# Designing a minibinder against a Hydrogenophilus thioredoxin-like protein

An isoleucine in a surface loop of this thioredoxin-like protein from Hydrogenophilus meets both helices of a 67-residue minibinder. The rest of the site consists of hydrophobic, polar and charged loop residues, along with aromatic side chains from the target's helices.

Target sequence: MLFLIVSPAFAAPTEPISKTHTEIPPATDLAADGAWSKTTRKPILLYFERRECPYCVRAQRYLESVAQSRRDRARFRRIEADRADLPLIDFQGNPTHHAAFARVMKGTLTPTVMVVDGDGKPLAPPLIGLPDESFYSYYLEQLIEDGEAQLQHAANR

Starting binder: QGPFTDEELRELQDKFQEEMDKFMEEKEEEKRKAKGGELTDEEKQAVEDEFMEQHLPEYEDEIDKRQ

Modelled complex:
Amino acid sequence: MLFLIVSPAFAAPTEPISKTHTEIPPATDLAADGAWSKTTRKPILLYFERRECPYCVRAQRYLESVAQSRRDRARFRRIEADRADLPLIDFQGNPTHHAAFARVMKGTLTPTVMVVDGDGKPLAPPLIGLPDESFYSYYLEQLIEDGEAQLQHAANR
Amino acid sequence: QGPFTDEELRELQDKFQEEMDKFMEEKEEEKRKAKGGELTDEEKQAVEDEFMEQHLPEYEDEIDKRQ
């Protein structure tokens, strides 16, 4: 008599993806994102948002468009600055939550976009608020380019 | 005094954005008149940088005081 042992399949996620957030994936493990950045020499863009943020709503389509079109040059992660109930692992491998991480990074005003290296160190001044909606895509592109340039300079040292 | 509530942060964000909108409008108009033409993308970026240099620290200080 021979019993076959079948390993349990990994269960697929049962909860639907929320449609109220941007298409930018939430941060969960920034230490893993940091390792990816160090391996690929590509920057990470952190998007800080909160609920009930009209300027975040206005910025959303530009952020999603740039994140999509530049996904091979940068990794985008969103931080929900008002969510102390959302866990994440920071760039140093320490457990924290989105609200606390946003305070540490000074991403409390929203919308804010920061370009960082694999250790979470800012590579350029952050894009804070919505300074000119018609120009917002340009600001986002410049932020990516600045981060890329800084990572290239660090690699050449 | 405790951290900013969500409502207090929203009001601070609105104030920050309103000040930035006003500063950008006024400073860009001043520069357009001085050069006699439209600003380049780089010139607009410089105005935004000037706003952040002059005004952002006050907002960051207010948030930090409430940590």

All structures and changes in binding described here come from computation, not from laboratory measurement. Every swap is made in the binder, and each variant is compared with the baseline, the best design so far.

1. Met20Phe + Met24Trp is predicted to weaken binding greatly. In the baseline, binder Met20 lies against the target's Gly129, Leu130 and Pro131, while Met24 grazes the site. The variant cannot be placed reliably, so crowding of this loop by the larger rings is only a possibility.

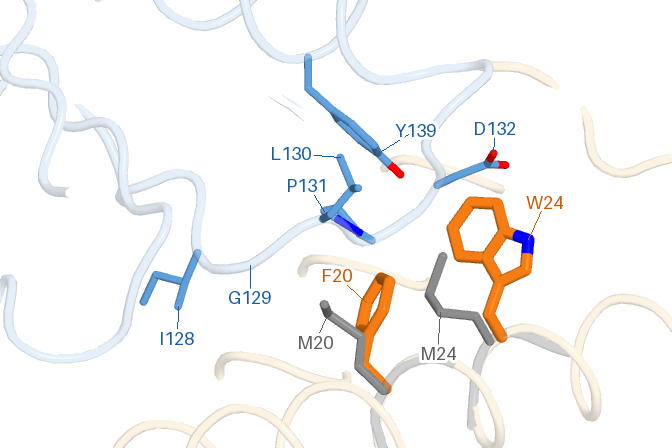
Met20Phe + Met24Trp overlaid on the baseline pose near target Leu130 and Pro131, with old side chains gray, new ones orange and target residues blue. These views use one predicted model apiece and draw its polar contacts as dashes; the text follows the consensus of the predictions, so the two can differ.

2. Gln45Glu + Glu48Asp + Leu56Ser + Glu60Asp ranks far lower. Binder Gln45, Glu48 and Leu56 originally meet target Tyr139, Pro131 and Ile128, respectively, and Glu60 has no stable partner. No dependable pose emerges, though serine plausibly gives up leucine's hydrophobic packing.

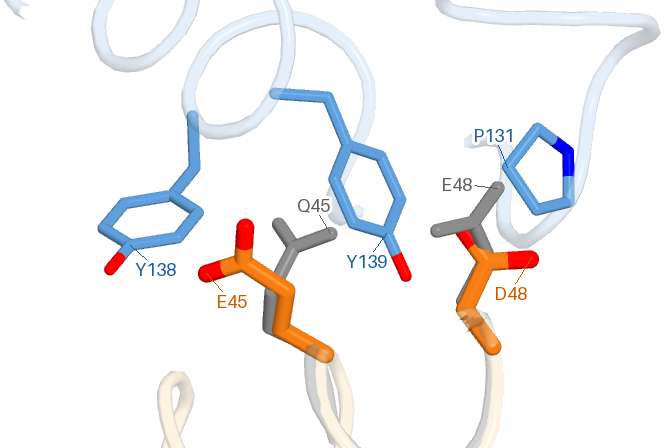
Gln45Glu + Glu48Asp overlaid on the baseline pose near target Pro131 and Tyr139.

3. Asp21Tyr + Gln45His sharply weakens predicted binding. Binder Asp21 only brushes target Tyr55 and Leu130, while Gln45 rests on target Tyr139. With the variant's placement uncertain, contacts cannot explain the drop.

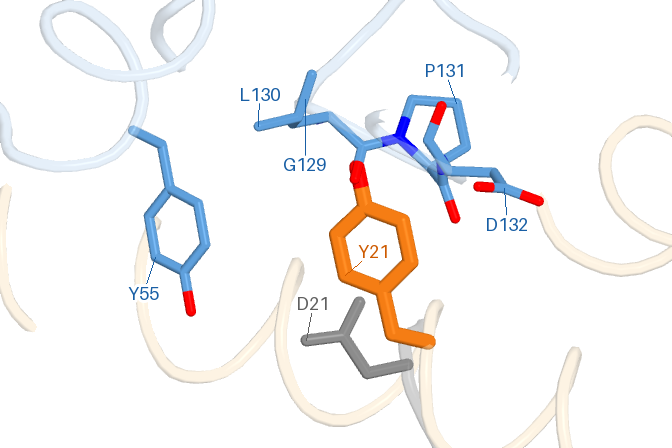
Asp21Tyr overlaid on the baseline pose beside target Tyr55 and Leu130.

4. Leu9Met + Met20Gln + Glu28Tyr + Glu48Gln is predicted to strengthen binding greatly and becomes the baseline. Where methionine only packed, Gln20 hydrogen-bonds to the backbone of target Ile128 and Leu130. Tyr28 replaces a like-charge encounter with target Asp132 by a hydrogen bond and packing. Met9 additionally reaches target Leu109, and Gln48 target Tyr139. Pairing with the loop backbone and relieving repulsion probably help, but no swap is tested alone.

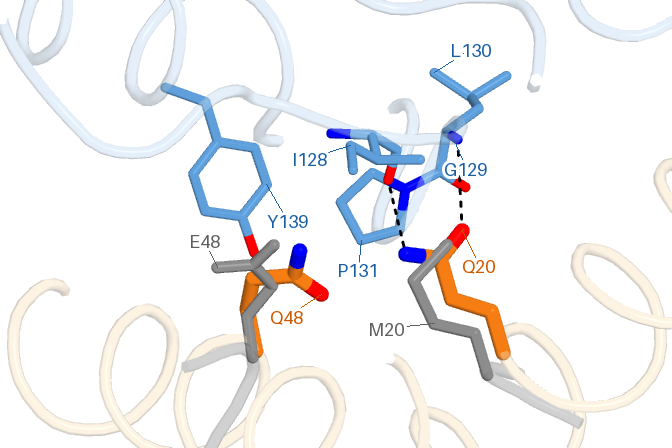
Met20Gln + Glu48Gln with target Ile128, Leu130, Pro131 and Tyr139.

5. With Asp6Ala + Asp21Asn + Gln48Glu + Met52Phe, the design ranks far lower. In the baseline, Asp21 hydrogen-bonds to target Tyr55, Gln48 lies against target Pro131 and Tyr139, and Met52 touches target Ile128. The variant has no trustworthy pose, leaving the cause open.

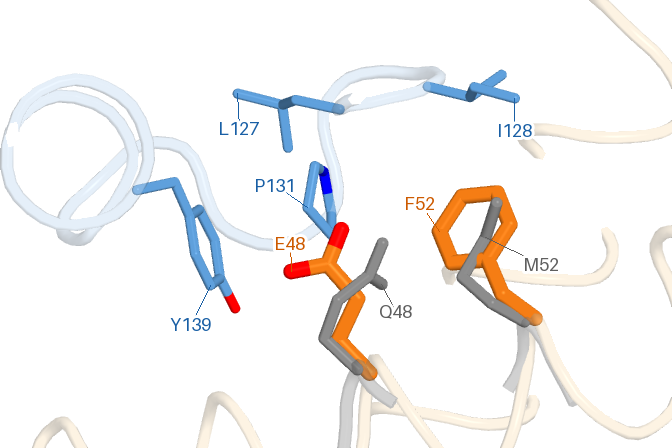
Gln48Glu + Met52Phe overlaid on the baseline pose near target Ile128, Pro131 and Tyr139.

6. Arg10Ala + Asp21Leu + Met24Tyr + Leu56Phe is expected to weaken binding severely. Ala10 gives up the salt bridge to target Glu52, and Leu21 touches target Tyr55 without the former hydrogen bond. Tyr24 and Phe56 extend their packing to target Asp132 and Leu109, respectively, but this apparently cannot offset the polar losses.

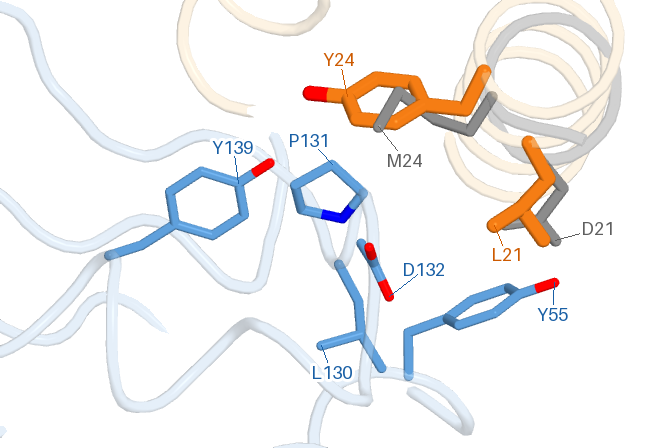
Met24Tyr + Asp21Leu with target Tyr55, Pro131 and Asp132.

7. Gln17Asn + Met24Ser ranks lower. Asn17 keeps touching target Tyr55 but loses Gly129 and the backbone hydrogen bond to Leu130, likely because its side chain is a carbon shorter. Ser24 scarcely reaches target Pro131, and binder Tyr28 loses its hydrogen bond to target Asp132.

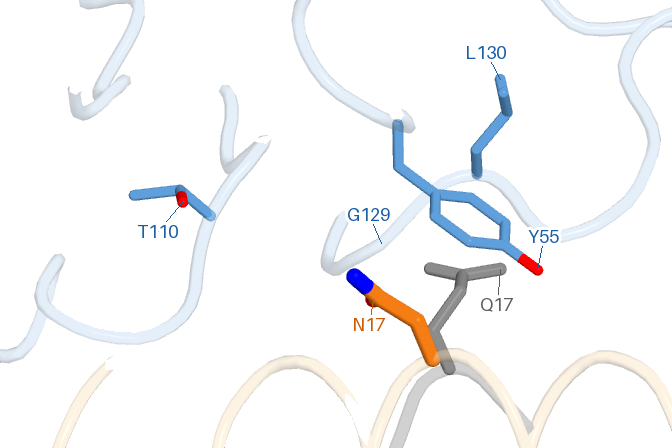
Gln17Asn with target Tyr55, Gly129 and Leu130.

8. For Gln13Glu + Met52Ala, the prediction is weaker binding. Glu13 turns a hydrogen bond with target Arg50 into a salt bridge and stays bonded to Thr110. Ala52, however, loses hold of target Ile128. That hydrophobic loss may outweigh the new charge pair, or glutamate may itself fit poorly.

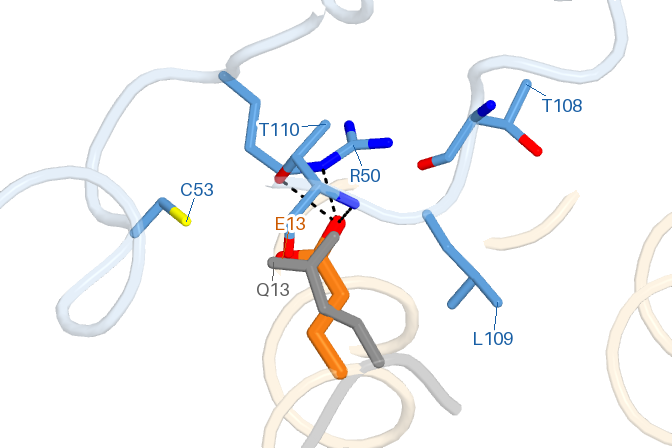
Gln13Glu with target Arg50, Leu109 and Thr110.

9. Tyr28Leu + Gln45Asp ranks far below the baseline. Leucine lacks tyrosine's hydroxyl, so the hydrogen bond to target Asp132 disappears, along with most of the packing there. Asp45 still meets target Tyr139. The contacts point toward position 28, though the added negative charge could also matter.

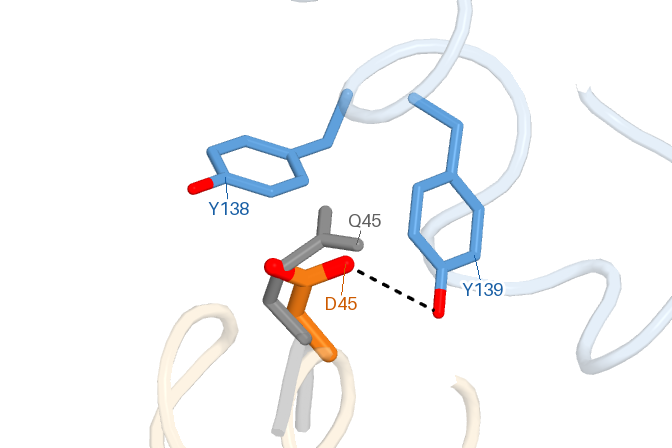
Gln45Asp beside target Tyr138 and Tyr139.

10. Asp6Glu + Gln20Arg greatly weakens modelled binding. Glu6 gains a salt bridge to target Arg50 but also approaches the target's negative Asp82. Arg20 keeps the backbone hydrogen bond to target Ile128 and drops the one to Leu130. Glutamine may suit this loop because its amide both donates and accepts hydrogen bonds, whereas arginine's side chain only donates.

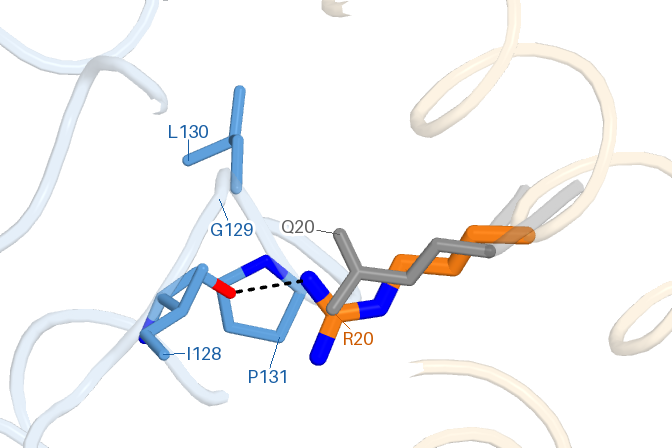
Gln20Arg along the target loop from Ile128 to Pro131.

11. Leu12Lys + Phe16Leu ranks much lower. Both original residues cover target Leu109, and Phe16 also reaches target Ile128. The variant finds no convincing placement, but a charge and a smaller side chain would plausibly suit this hydrophobic patch poorly.

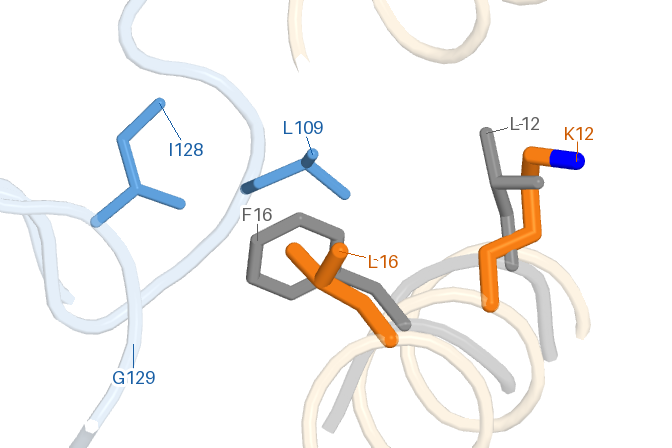
Leu12Lys + Phe16Leu with target Leu109 and Ile128.

12. Asp6Glu + Tyr59Glu is predicted to weaken binding. Originally, Asp6 skims target Arg50 and Asp82, and Tyr59 skims target Leu109. The binder now sits differently, with Glu6 near the like-charged target Glu145 and Glu59 just reaching target Arg58. Even peripheral residues seem able to influence the pose.

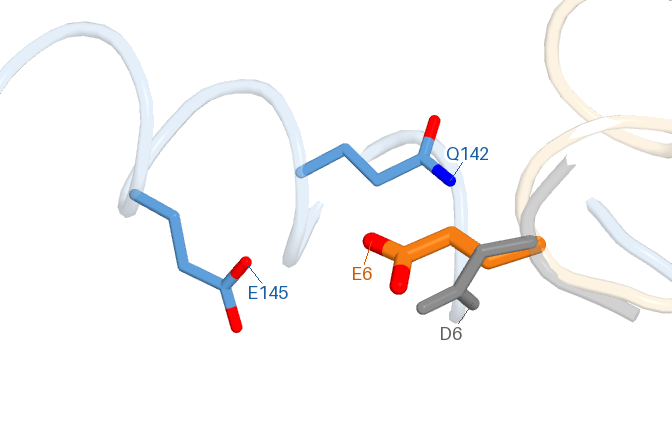
Asp6Glu near target Gln142 and Glu145, with the old binder overlaid on the new pose.

13. Gln13Asp + Met24His ranks higher, and both swaps enter the baseline. Asp13 forms a salt bridge with target Arg50, packs against Leu109 and retains hydrogen bonds to the side chain and backbone of Thr110. His24 only grazes target Pro131, where methionine packed. Glutamate made the same contacts in variant 8, so the shorter acid may fit better, although the different companion swaps prevent a clean comparison.

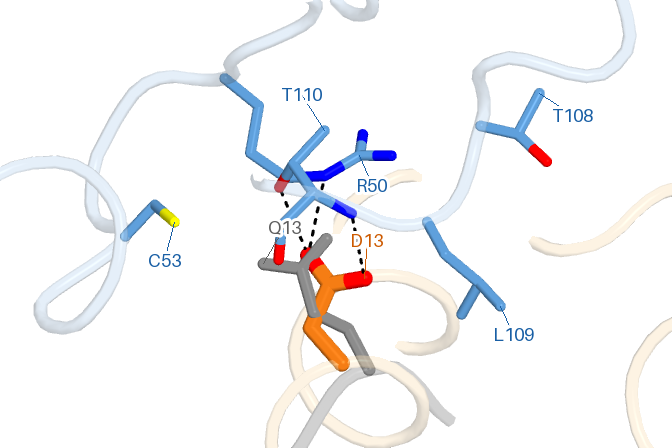
Gln13Asp with target Arg50, Leu109 and Thr110.

14. Phe16Tyr + Gln17Met + Asp21Asn + His24Arg weakens predicted binding. Tyr16 and Arg24 gain hydrogen bonds to the target backbone at Ile128 and Pro131, respectively, and Asn21 bonds to target Tyr55. Met17 preserves packing but loses the bond to the backbone of target Leu130, which may matter more than these additions.

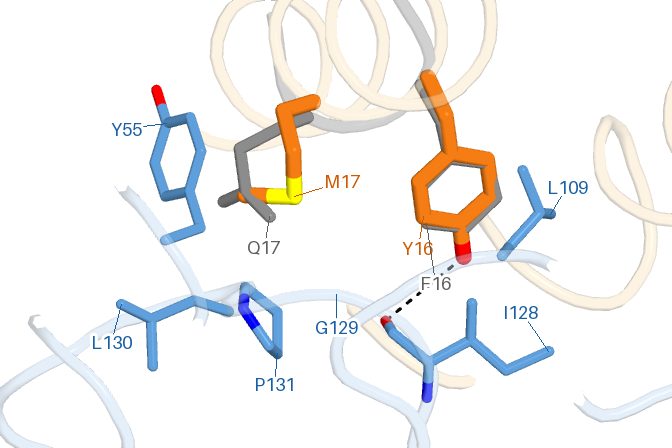
Phe16Tyr + Gln17Met with target Tyr55, Ile128 and Leu130.

15. Asp41Glu + Gln48Trp ranks below the baseline. Glu41 keeps aspartate's contacts with target Phe135 and Tyr138. Trp48 spreads beyond target Pro131 and Tyr139 to Leu127 and Phe135. The broader packing offers no clear explanation for the decline.

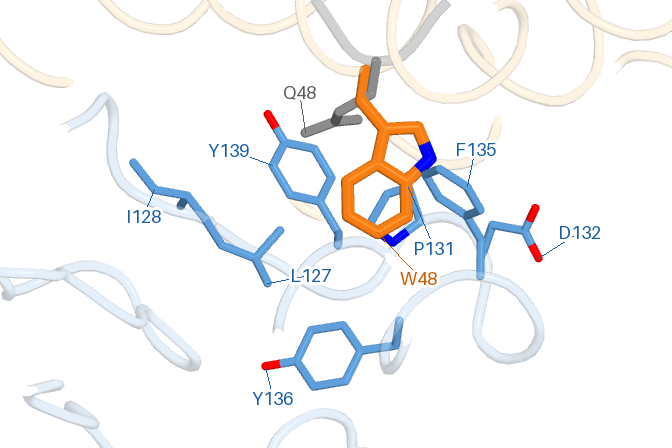
Gln48Trp among target Leu127, Pro131, Phe135 and Tyr139.

16. Met9Tyr + Gln20Phe + His24Leu + Asp41Gln is computed to weaken binding. Tyr9 retains target Thr108 but loses Arg50 and Leu109, and Phe20 touches target Pro131 without glutamine's backbone hydrogen bonds. These losses probably outweigh the new packing of Leu24 on target Pro131 and Gln41 on target Tyr139.

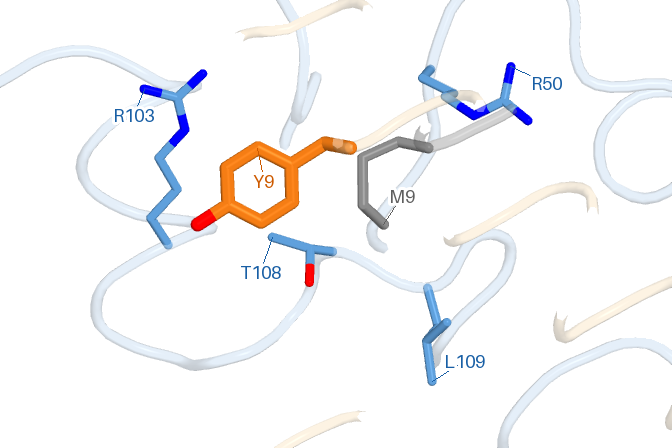
Met9Tyr with target Arg50, Thr108 and Leu109.

17. Arg10Met + Gln17Met ranks lower. Met10 still touches target Glu52 but cannot form a salt bridge. Met17 lies against target Tyr55, Pro111 and Gly129, with no bond to the Leu130 backbone. Packing alone appears a poor substitute for these polar interactions.

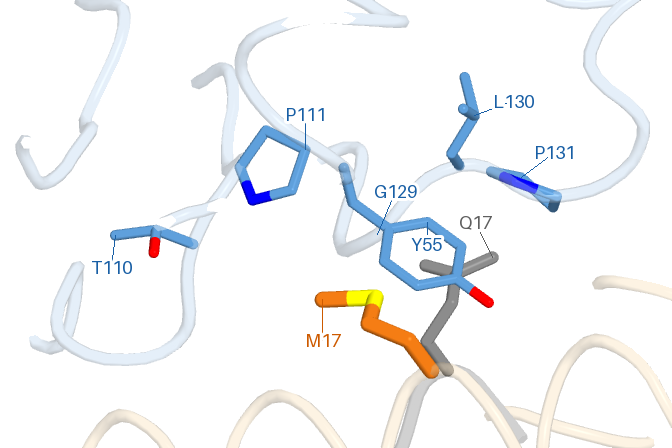
Gln17Met with target Tyr55, Pro111, Gly129 and Leu130.

18. With Asp13Ala + Phe16Ile + Lys44Arg + Leu56Ile, binding is predicted to weaken. Ala13 surrenders the polar links to target Arg50 and Thr110. Ile16 no longer reaches target Ile128, although binder Ile56 does. Arg44 adds a salt bridge to target Asp132 and a hydrogen bond to target Ser134, seemingly too little compensation.

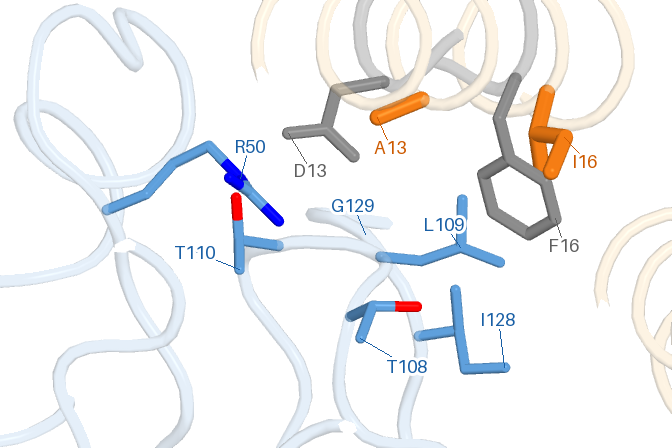
Asp13Ala + Phe16Ile with target Arg50, Leu109, Thr110 and Ile128.

19. Asp6Glu + Asp21Thr + Asp41Glu + Lys44Val ranks lower. Glu6 settles against target Asp82, Thr21 has no lasting partner, and Glu41 and Val44 stay on target Phe135. The cost may be indirect, since binder Tyr28 loses target Asp132 and binder Met9 loses target Leu109.

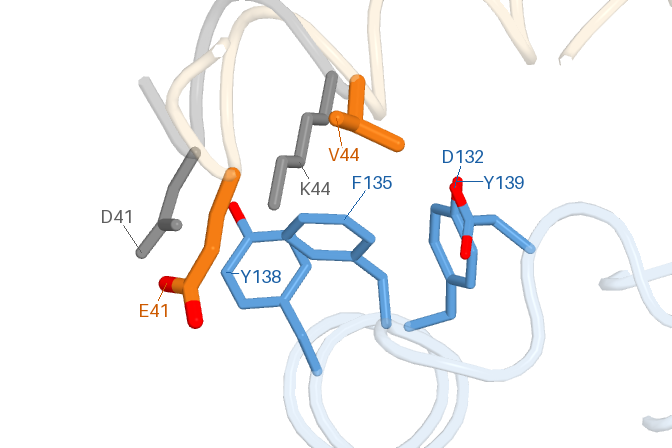
Asp41Glu + Lys44Val with target Asp132, Phe135 and Tyr138.

The best design is variant 13, which carries Leu9Met + Gln13Asp + Met20Gln + Met24His + Glu28Tyr + Glu48Gln. It ranks far above the start, and its interface is predicted with confidence.

Final binder: QGPFTDEEMRELDDKFQEEQDKFHEEKYEEKRKAKGGELTDEEKQAVQDEFMEQHLPEYEDEIDKRQ

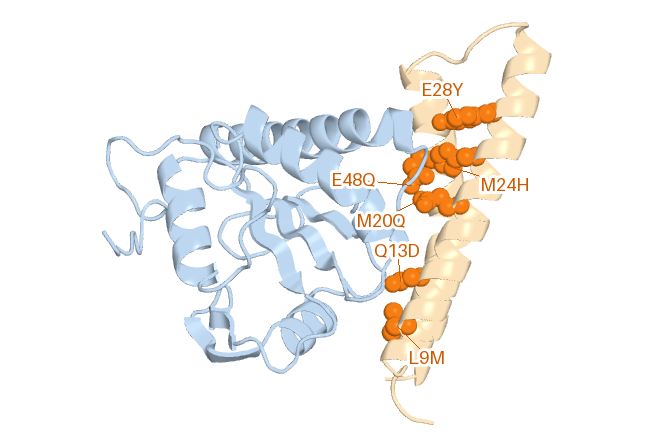
The final complex, with the target pale blue, the binder pale orange and side chains that differ from the start as orange spheres.

On the binder's first helix, the predictions favor polar side chains matched in charge and reach: Arg10 for target Glu52, Asp13 for target Arg50 and Thr110, and Tyr28 for target Asp132. They also favor glutamines at 17 and 20, whose amides bond to the backbone of the target's Ile128 to Leu130 loop.

The preferred hydrophobic cover for target Leu109 and Ile128 comes from binder Met9, Leu12, Phe16, Met52, Leu56 and Ile63. Along the second helix, Asp41, Lys44, Gln45 and Gln48 rest on the target's aromatic patch of Phe135, Tyr138 and Tyr139, while binder Asp64 pairs with target Lys106.

Because the swaps come in groups, these preferences remain inferences. The predictions argue against shrinking or charging the hydrophobic cover, replacing the backbone-bonding glutamines, or placing glutamate at binder position 6. They also give no reward for extra bulk or new hydrogen bonds that come at the expense of the central interactions.